# Binder swaps against an Aspergillus nuclease-like protein

The target is a PD-(D/E)XK nuclease-like domain-containing protein from Aspergillus.

Target sequence: MLKAENVQPQTINSELLPTMPKNYRVQKKCDYAFYYHEDTQQVSDLYDALTCAGAGDVLSQTTDSHTKRRLLFSGLEVKHENGGKDEALAQLATWIVAGMENTRKLWSQSSEEVHSYRDLPPMVGWTIVGLDWYTWVTFGATNNGTDRLVCNSASTRFELD

Starting minibinder: MKFRRETRRLARRLERMLAEFARSTPSSPKERRRAALEFIASMNEAVANFLLSFLREAFREKR

Predicted structure:
Amino acid sequence: MLKAENVQPQTINSELLPTMPKNYRVQKKCDYAFYYHEDTQQVSDLYDALTCAGAGDVLSQTTDSHTKRRLLFSGLEVKHENGGKDEALAQLATWIVAGMENTRKLWSQSSEEVHSYRDLPPMVGWTIVGLDWYTWVTFGATNNGTDRLVCNSASTRFELD
Amino acid sequence: MKFRRETRRLARRLERMLAEFARSTPSSPKERRRAALEFIASMNEAVANFLLSFLREAFREKR
Repeated sequence: MLKAENVQPQTINSELLPTMPKNYRVQKKCDYAFYYHEDTQQVSDLYDALTCAGAGDVLSQTTDSHTKRRLLFSGLEVKHENGGKDEALAQLATWIVAGMENTRKLWSQSSEEVHSYRDLPPMVGWTIVGLDWYTWVTFGATNNGTDRLVCNSASTRFELD
Repeated sequence: MKFRRETRRLARRLERMLAEFARSTPSSPKERRRAALEFIASMNEAVANFLLSFLREAFREKR
């Protein structure tokens, strides 16, 4: 069963983000992320496999000792109606990209093969601005011989009350 | 490689799920909310299950 975790107080591991301008601060945060409970057999089997391989046990993009060991996926960023849609997307995208980079780094410990972004599982995320809910899909793509993560959108509107 | 093909299949599945939801026309605000929540749950479950399988398979072959 999927659970939601409030990750607003968490800090993204800056090593998982692309090179930033010197004056840029990585303080973007996401409100919620999802995870399977650690008692779930699939999660338990994953921990066992990582341990047997001698791989790291940092499964998420956060620096906190508790949440960094949890397989966090997706993300949800909520803004009031007068909040910025572009700001919400920037916060979500930063969170998702860091998580996917952490997955790629973890995956790279399984073999010495090239670990292309195009082979990473795509990730979904959500922004809510007022009554509007937006679904975002992030996936690897190749542009002029360079692999990168690309975030595409679709939008839909809900009434939540 | 197995991961590449399966990853592309998931991406196409997610695109289809998005398109189908965008075309849906729930008859009331309550049904709209329920349909939206079910859609979100379905998308998250598809991605979460795939991610778990991806990582378990990657490290299973290492053993």

All structures and binding outcomes here are computer predictions, not measurements.

## Contacts along both binder helices

Where does a mutant with p.Phe39Ala and p.Leu55Ala, both in helix 2, stand against the starting design, our first running best?

Prediction: Behind it. Phe39 originally rests on target Trp126, and Leu55 on target Leu46 and Leu106. The mutant docks differently, with Ala39 grazing Leu46 and Ala55 grazing Trp126 and Thr135. Lost hydrophobic bulk probably unseats it, though neither swap is isolated.

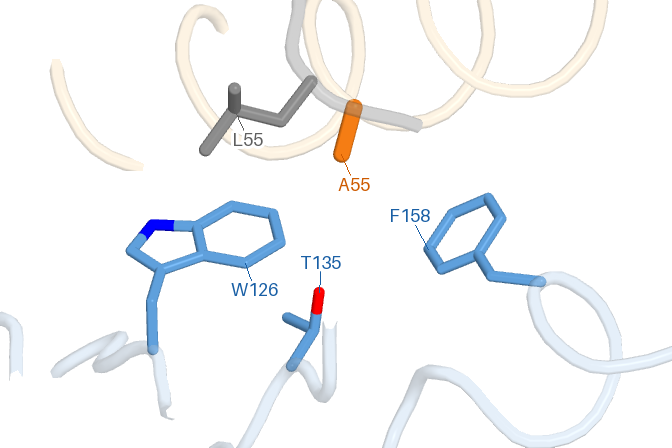
p.Leu55Ala near target Trp126, Thr135 and Phe158, with the old binder overlaid on the new pose (old side chain gray, new orange, target blue). In every panel, a dashed line is a polar contact in that particular model; the discussion ignores those that don't recur across predictions.

Would p.Leu14Tyr in helix 1, with p.Arg56Glu in helix 2, strengthen the grip?

Prediction: No, it weakens, and no reliable pose emerges. Leu14 normally meets target Pro122, while Arg56 lies against target Gln42 and Leu46 and forms a salt bridge with Asp45. Glutamate could repel Asp45, or the larger tyrosine could fit poorly.

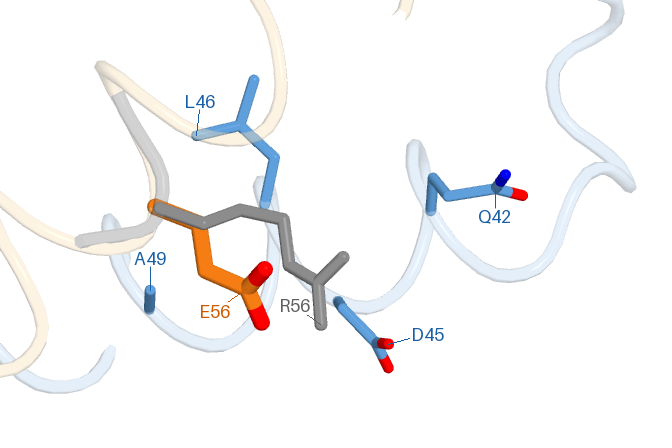
p.Arg56Glu with target Gln42, Asp45, Leu46 and Ala49.

Would p.Ala11Val in helix 1 tighten or loosen the hold?

Prediction: Likely neither. Valine settles against target Pro122, which alanine only brushes, but this extra hydrophobic contact brings no clear benefit.

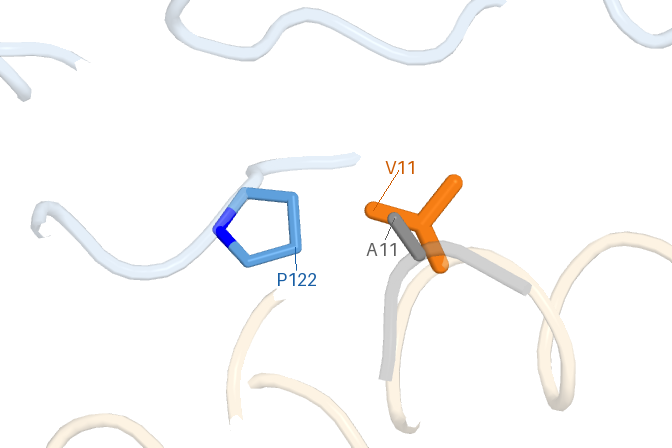
p.Ala11Val beside target Pro122.

Does p.Phe59Gly, late in helix 2, improve binding?

Prediction: No, it binds far worse, with no dependable pose. Phe59 fills a target pocket lined by Ala49, Leu50, Ala53, Ala55, Leu106, Trp107, Gln109 and Ser110. Glycine presumably leaves it empty and may also destabilize the helix.

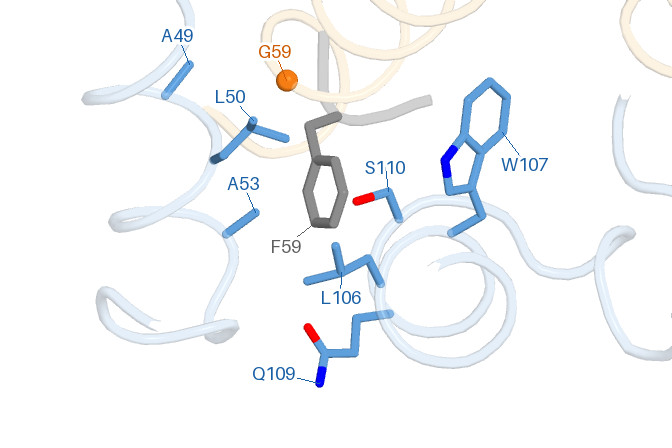
p.Phe59Gly amid target Ala49, Leu50, Ala53, Leu106, Trp107, Gln109 and Ser110.

Does p.Phe21Val in helix 1 cost affinity?

Prediction: No, affinity is about preserved. Phenylalanine touches target Thr156 and Phe158, and valine keeps only Phe158, suggesting the ring is dispensable.

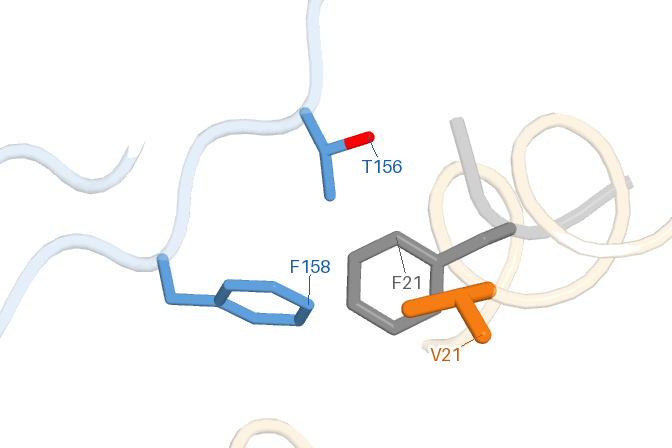
p.Phe21Val near target Thr156 and Phe158.

Assume p.Phe3His enters helix 1 and p.Leu55Phe helix 2. Is binding expected to drop?

Prediction: Yes, it drops. His3 meets target Trp107, where Phe3 has no steady partner, and Phe55 adds target Thr103 to Leu46 and Leu106. However, binder Leu51 trades target Leu71 for Phe73, and binder Arg63 leaves target Cys52. The ring at 55 may crowd its site, but either swap could be responsible.

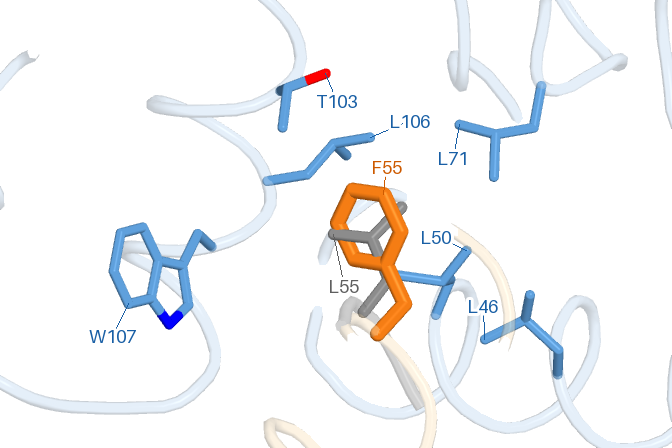
p.Leu55Phe among target Leu46, Leu50, Leu71, Thr103, Leu106 and Trp107.

## Along helix 2

Where does the helix 2 mutant with p.Ala36Asn and p.Glu45Arg stand against the running best?

Prediction: Ahead, and it becomes the running best. Asn36 only skims target Phe158, which alanine presses against. Arg45 grazes target Tyr36, whereas glutamate grazes both Tyr36 and Leu2. Elsewhere, binder Met43 gains target Val124, and binder Asn44 gains Leu2 and Phe34. Better seating may help, but the swaps' own contacts explain little, and neither earns sole credit.

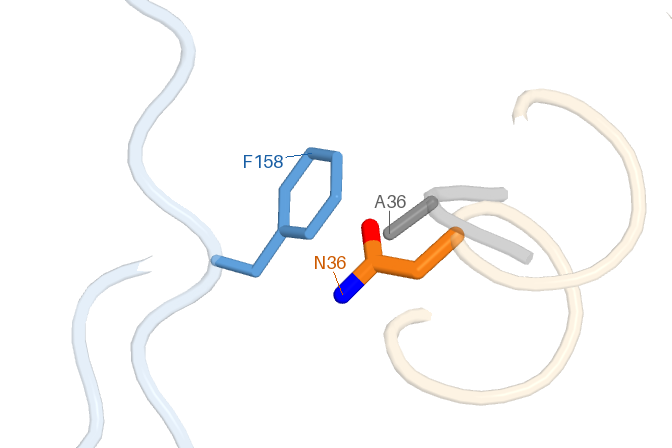
p.Ala36Asn beside target Phe158.

Would p.Asn49Asp, midway along helix 2, strengthen the grip?

Prediction: Yes, and it is carried forward. Asparagine hydrogen-bonds to target Tyr36 and Gln42; aspartate keeps only Tyr36, while binder Asn44 gains a hydrogen bond to target Trp126. A carboxylate accepts hydrogen bonds well from tyrosine, though the cause of the gain is uncertain.

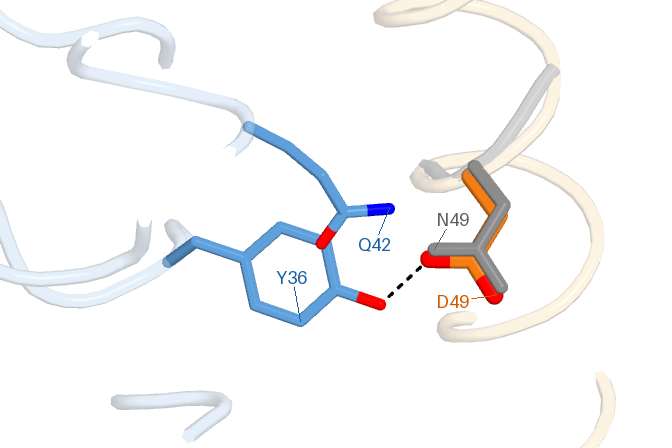
p.Asn49Asp with target Tyr36 and Gln42.

Would neighboring p.Ala48Gly tighten or loosen the hold?

Prediction: Tighten it, giving a new running best. Alanine sits against target Tyr36 and Phe73, which glycine hardly reaches. Meanwhile binder Asn44 nestles against target Leu2 and Trp126, and binder Leu14 reaches Val124, although some contacts earlier in helix 2 fade. Removing the methyl may let the helix settle better, outweighing glycine's usual cost to helix stability.

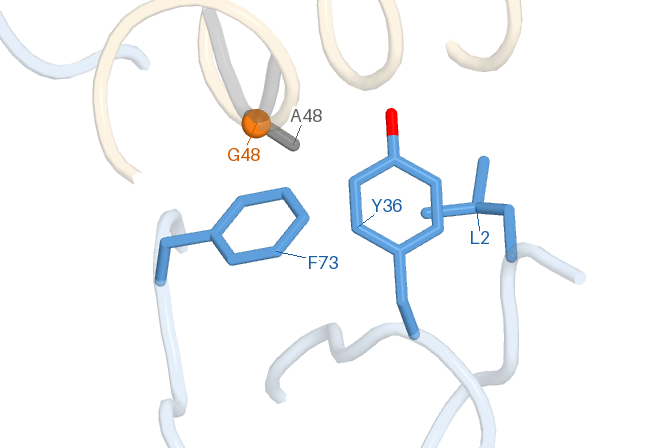
p.Ala48Gly facing target Leu2, Tyr36 and Phe73.

Do p.Phe54Val and p.Leu55Lys, late in helix 2, improve binding together?

Prediction: No, binding is far worse, and no credible pose appears. In the running best, Phe54 covers target Trp107 and Pro121, and Leu55 meets target Leu46, Leu71 and Leu106. Shrinking the ring and putting a charge among leucines could both hurt.

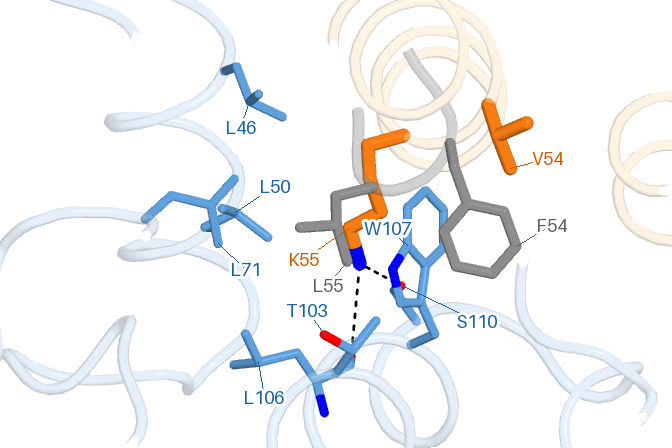
p.Leu55Lys and p.Phe54Val with target Leu46, Leu50, Leu71, Thr103, Leu106, Trp107 and Ser110.

## The target's strands and the binder's ends

Does p.Leu18Gln in helix 1 cost affinity?

Prediction: No, it holds roughly steady. Both side chains lean on target Thr135, a partly polar strand residue that apparently accepts either.

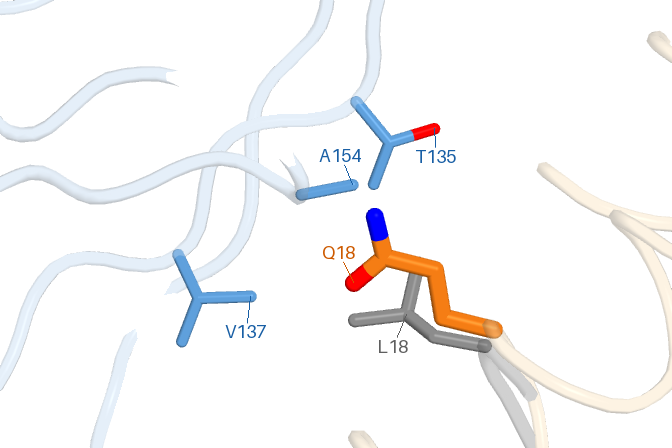
p.Leu18Gln near target Thr135, Val137 and Ala154.

Assume p.Met43Thr enters helix 2. Is binding expected to drop?

Prediction: No, it stays about level. Threonine retains methionine's contacts with target Val124 and Trp126, though binder Val47 loses Val124. A short side chain seems sufficient.

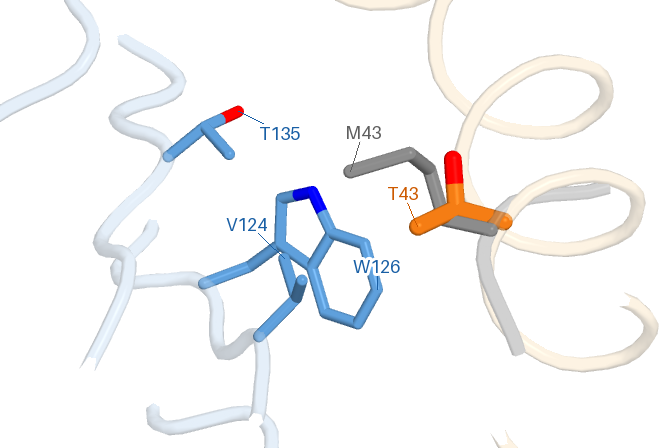
p.Met43Thr with target Val124, Trp126 and Thr135.

Where does p.Met1Pro, at the binder's N-terminus, stand against the running best?

Prediction: About level. Proline rests against target Asp119, which methionine scarcely touches, but this terminal contact appears to matter little.

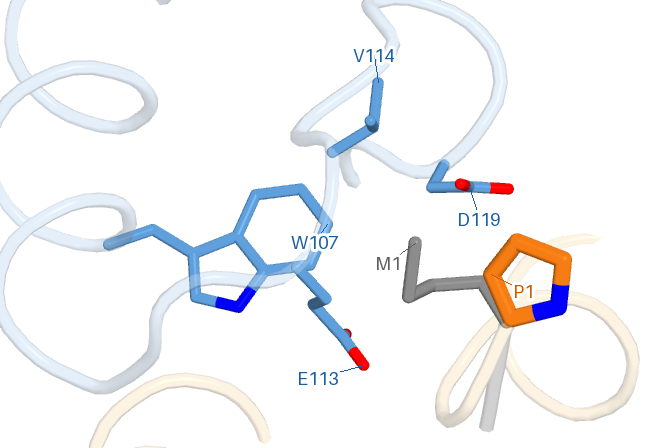
p.Met1Pro near target Trp107, Glu113, Val114 and Asp119.

Would p.Lys62Arg, in the C-terminal loop, strengthen the grip?

Prediction: No, it stays roughly where it is. Arginine keeps the positive charge but only brushes target Ser110, suggesting lysine's closer contact contributes little.

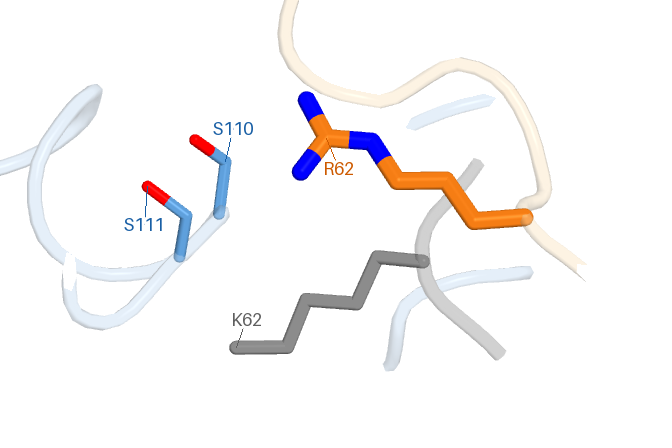
p.Lys62Arg near target Ser110 and Ser111, with the old binder overlaid on the new pose.

## Helix 2 opposite the target's aromatic residues

Would p.Asp49Tyr tighten or loosen the hold?

Prediction: Likely neither. The hydrogen bond to target Tyr36 gives way to ring packing against Tyr36 and Gln42. Packing may compensate, so negative charge does not appear essential.

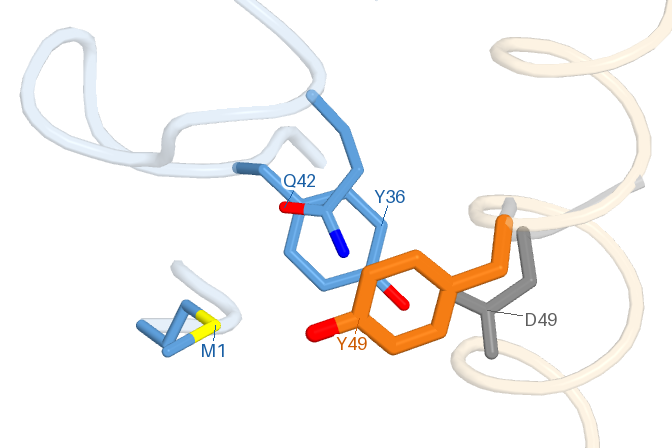
p.Asp49Tyr with target Met1, Tyr36 and Gln42.

Does p.Leu52Ile in helix 2, combined with p.Lys62Arg in the tail, improve binding?

Prediction: No, it stays about the same. Isoleucine keeps target Tyr36, Gln42, Leu46 and Leu71 but loses Val43, while Arg62 has no lasting contact with target Ser110. Since p.Lys62Arg alone is neutral, the differently branched hydrophobe seems tolerated too.

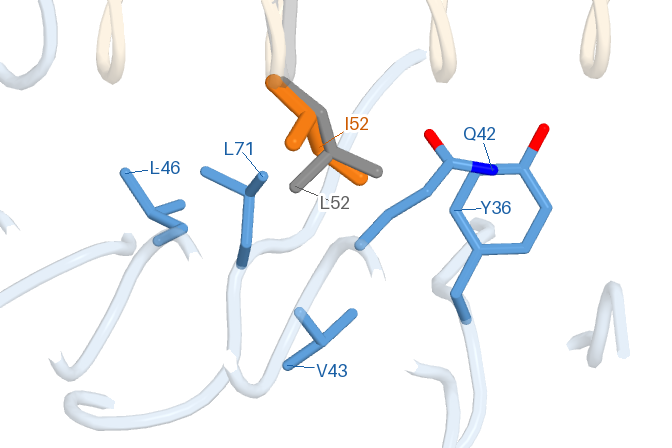
p.Leu52Ile among target Tyr36, Gln42, Val43, Leu46 and Leu71.

Does p.Ile40Thr in helix 2 cost affinity?

Prediction: Yes, affinity falls. Isoleucine spans target Phe34, Trp126 and Trp133, whereas threonine keeps only Trp126. The smaller, more polar side chain probably underfills this aromatic cluster.

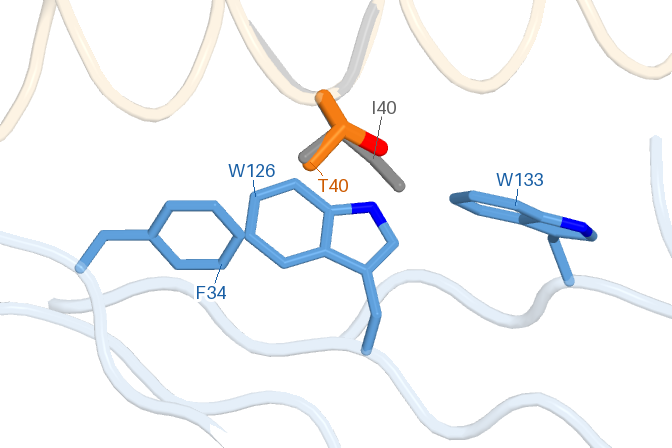
p.Ile40Thr with target Phe34, Trp126 and Trp133.

## What the predictions favor

The overall best carries p.Ala36Asn, p.Glu45Arg, p.Ala48Gly and p.Asn49Asp. It has a confidently modelled interface and is predicted to bind far better than the starting design.

Final sequence: MKFRRETRRLARRLERMLAEFARSTPSSPKERRRANLEFIASMNRAVGDFLLSFLREAFREKR

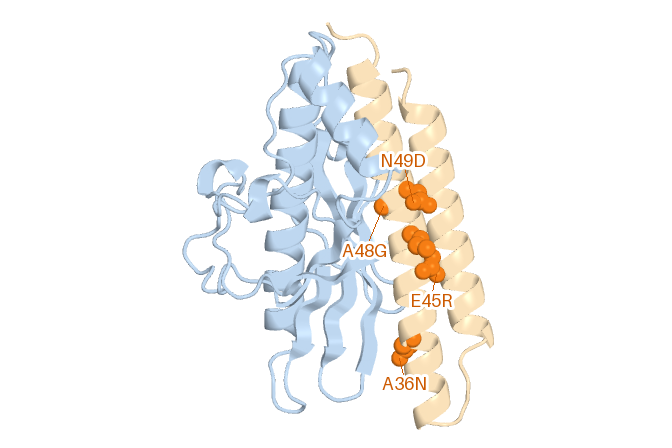
The final complex, with the target pale blue, the binder pale orange and side chains that differ from the start as orange spheres.

The predictions favor a hydrophobic face on binder helix 2. The clearest needs are a large side chain like Phe59 in the pocket beside target Leu106 and Trp107, and a hydrophobe like Ile40 against the target's aromatic cluster. Binder Phe54, Leu55 and the Arg56 salt bridge to target Asp45 also look worth keeping, although these positions change only in paired swaps.

Near target Tyr36, the models prefer glycine to alanine at binder position 48, accept aspartate or tyrosine at 49, and allow leucine or isoleucine at 52. Binder Asn36 and Arg45 are favored as a pair. Binder positions 1, 11, 18, 21, 43 and 62 tolerate the swaps tried.

The predictions argue against emptying the Phe59 pocket or shrinking Ile40 to a polar residue. More tentatively, they discourage replacing binder Leu55 with a tiny, aromatic or charged side chain, or placing an acid opposite target Asp45.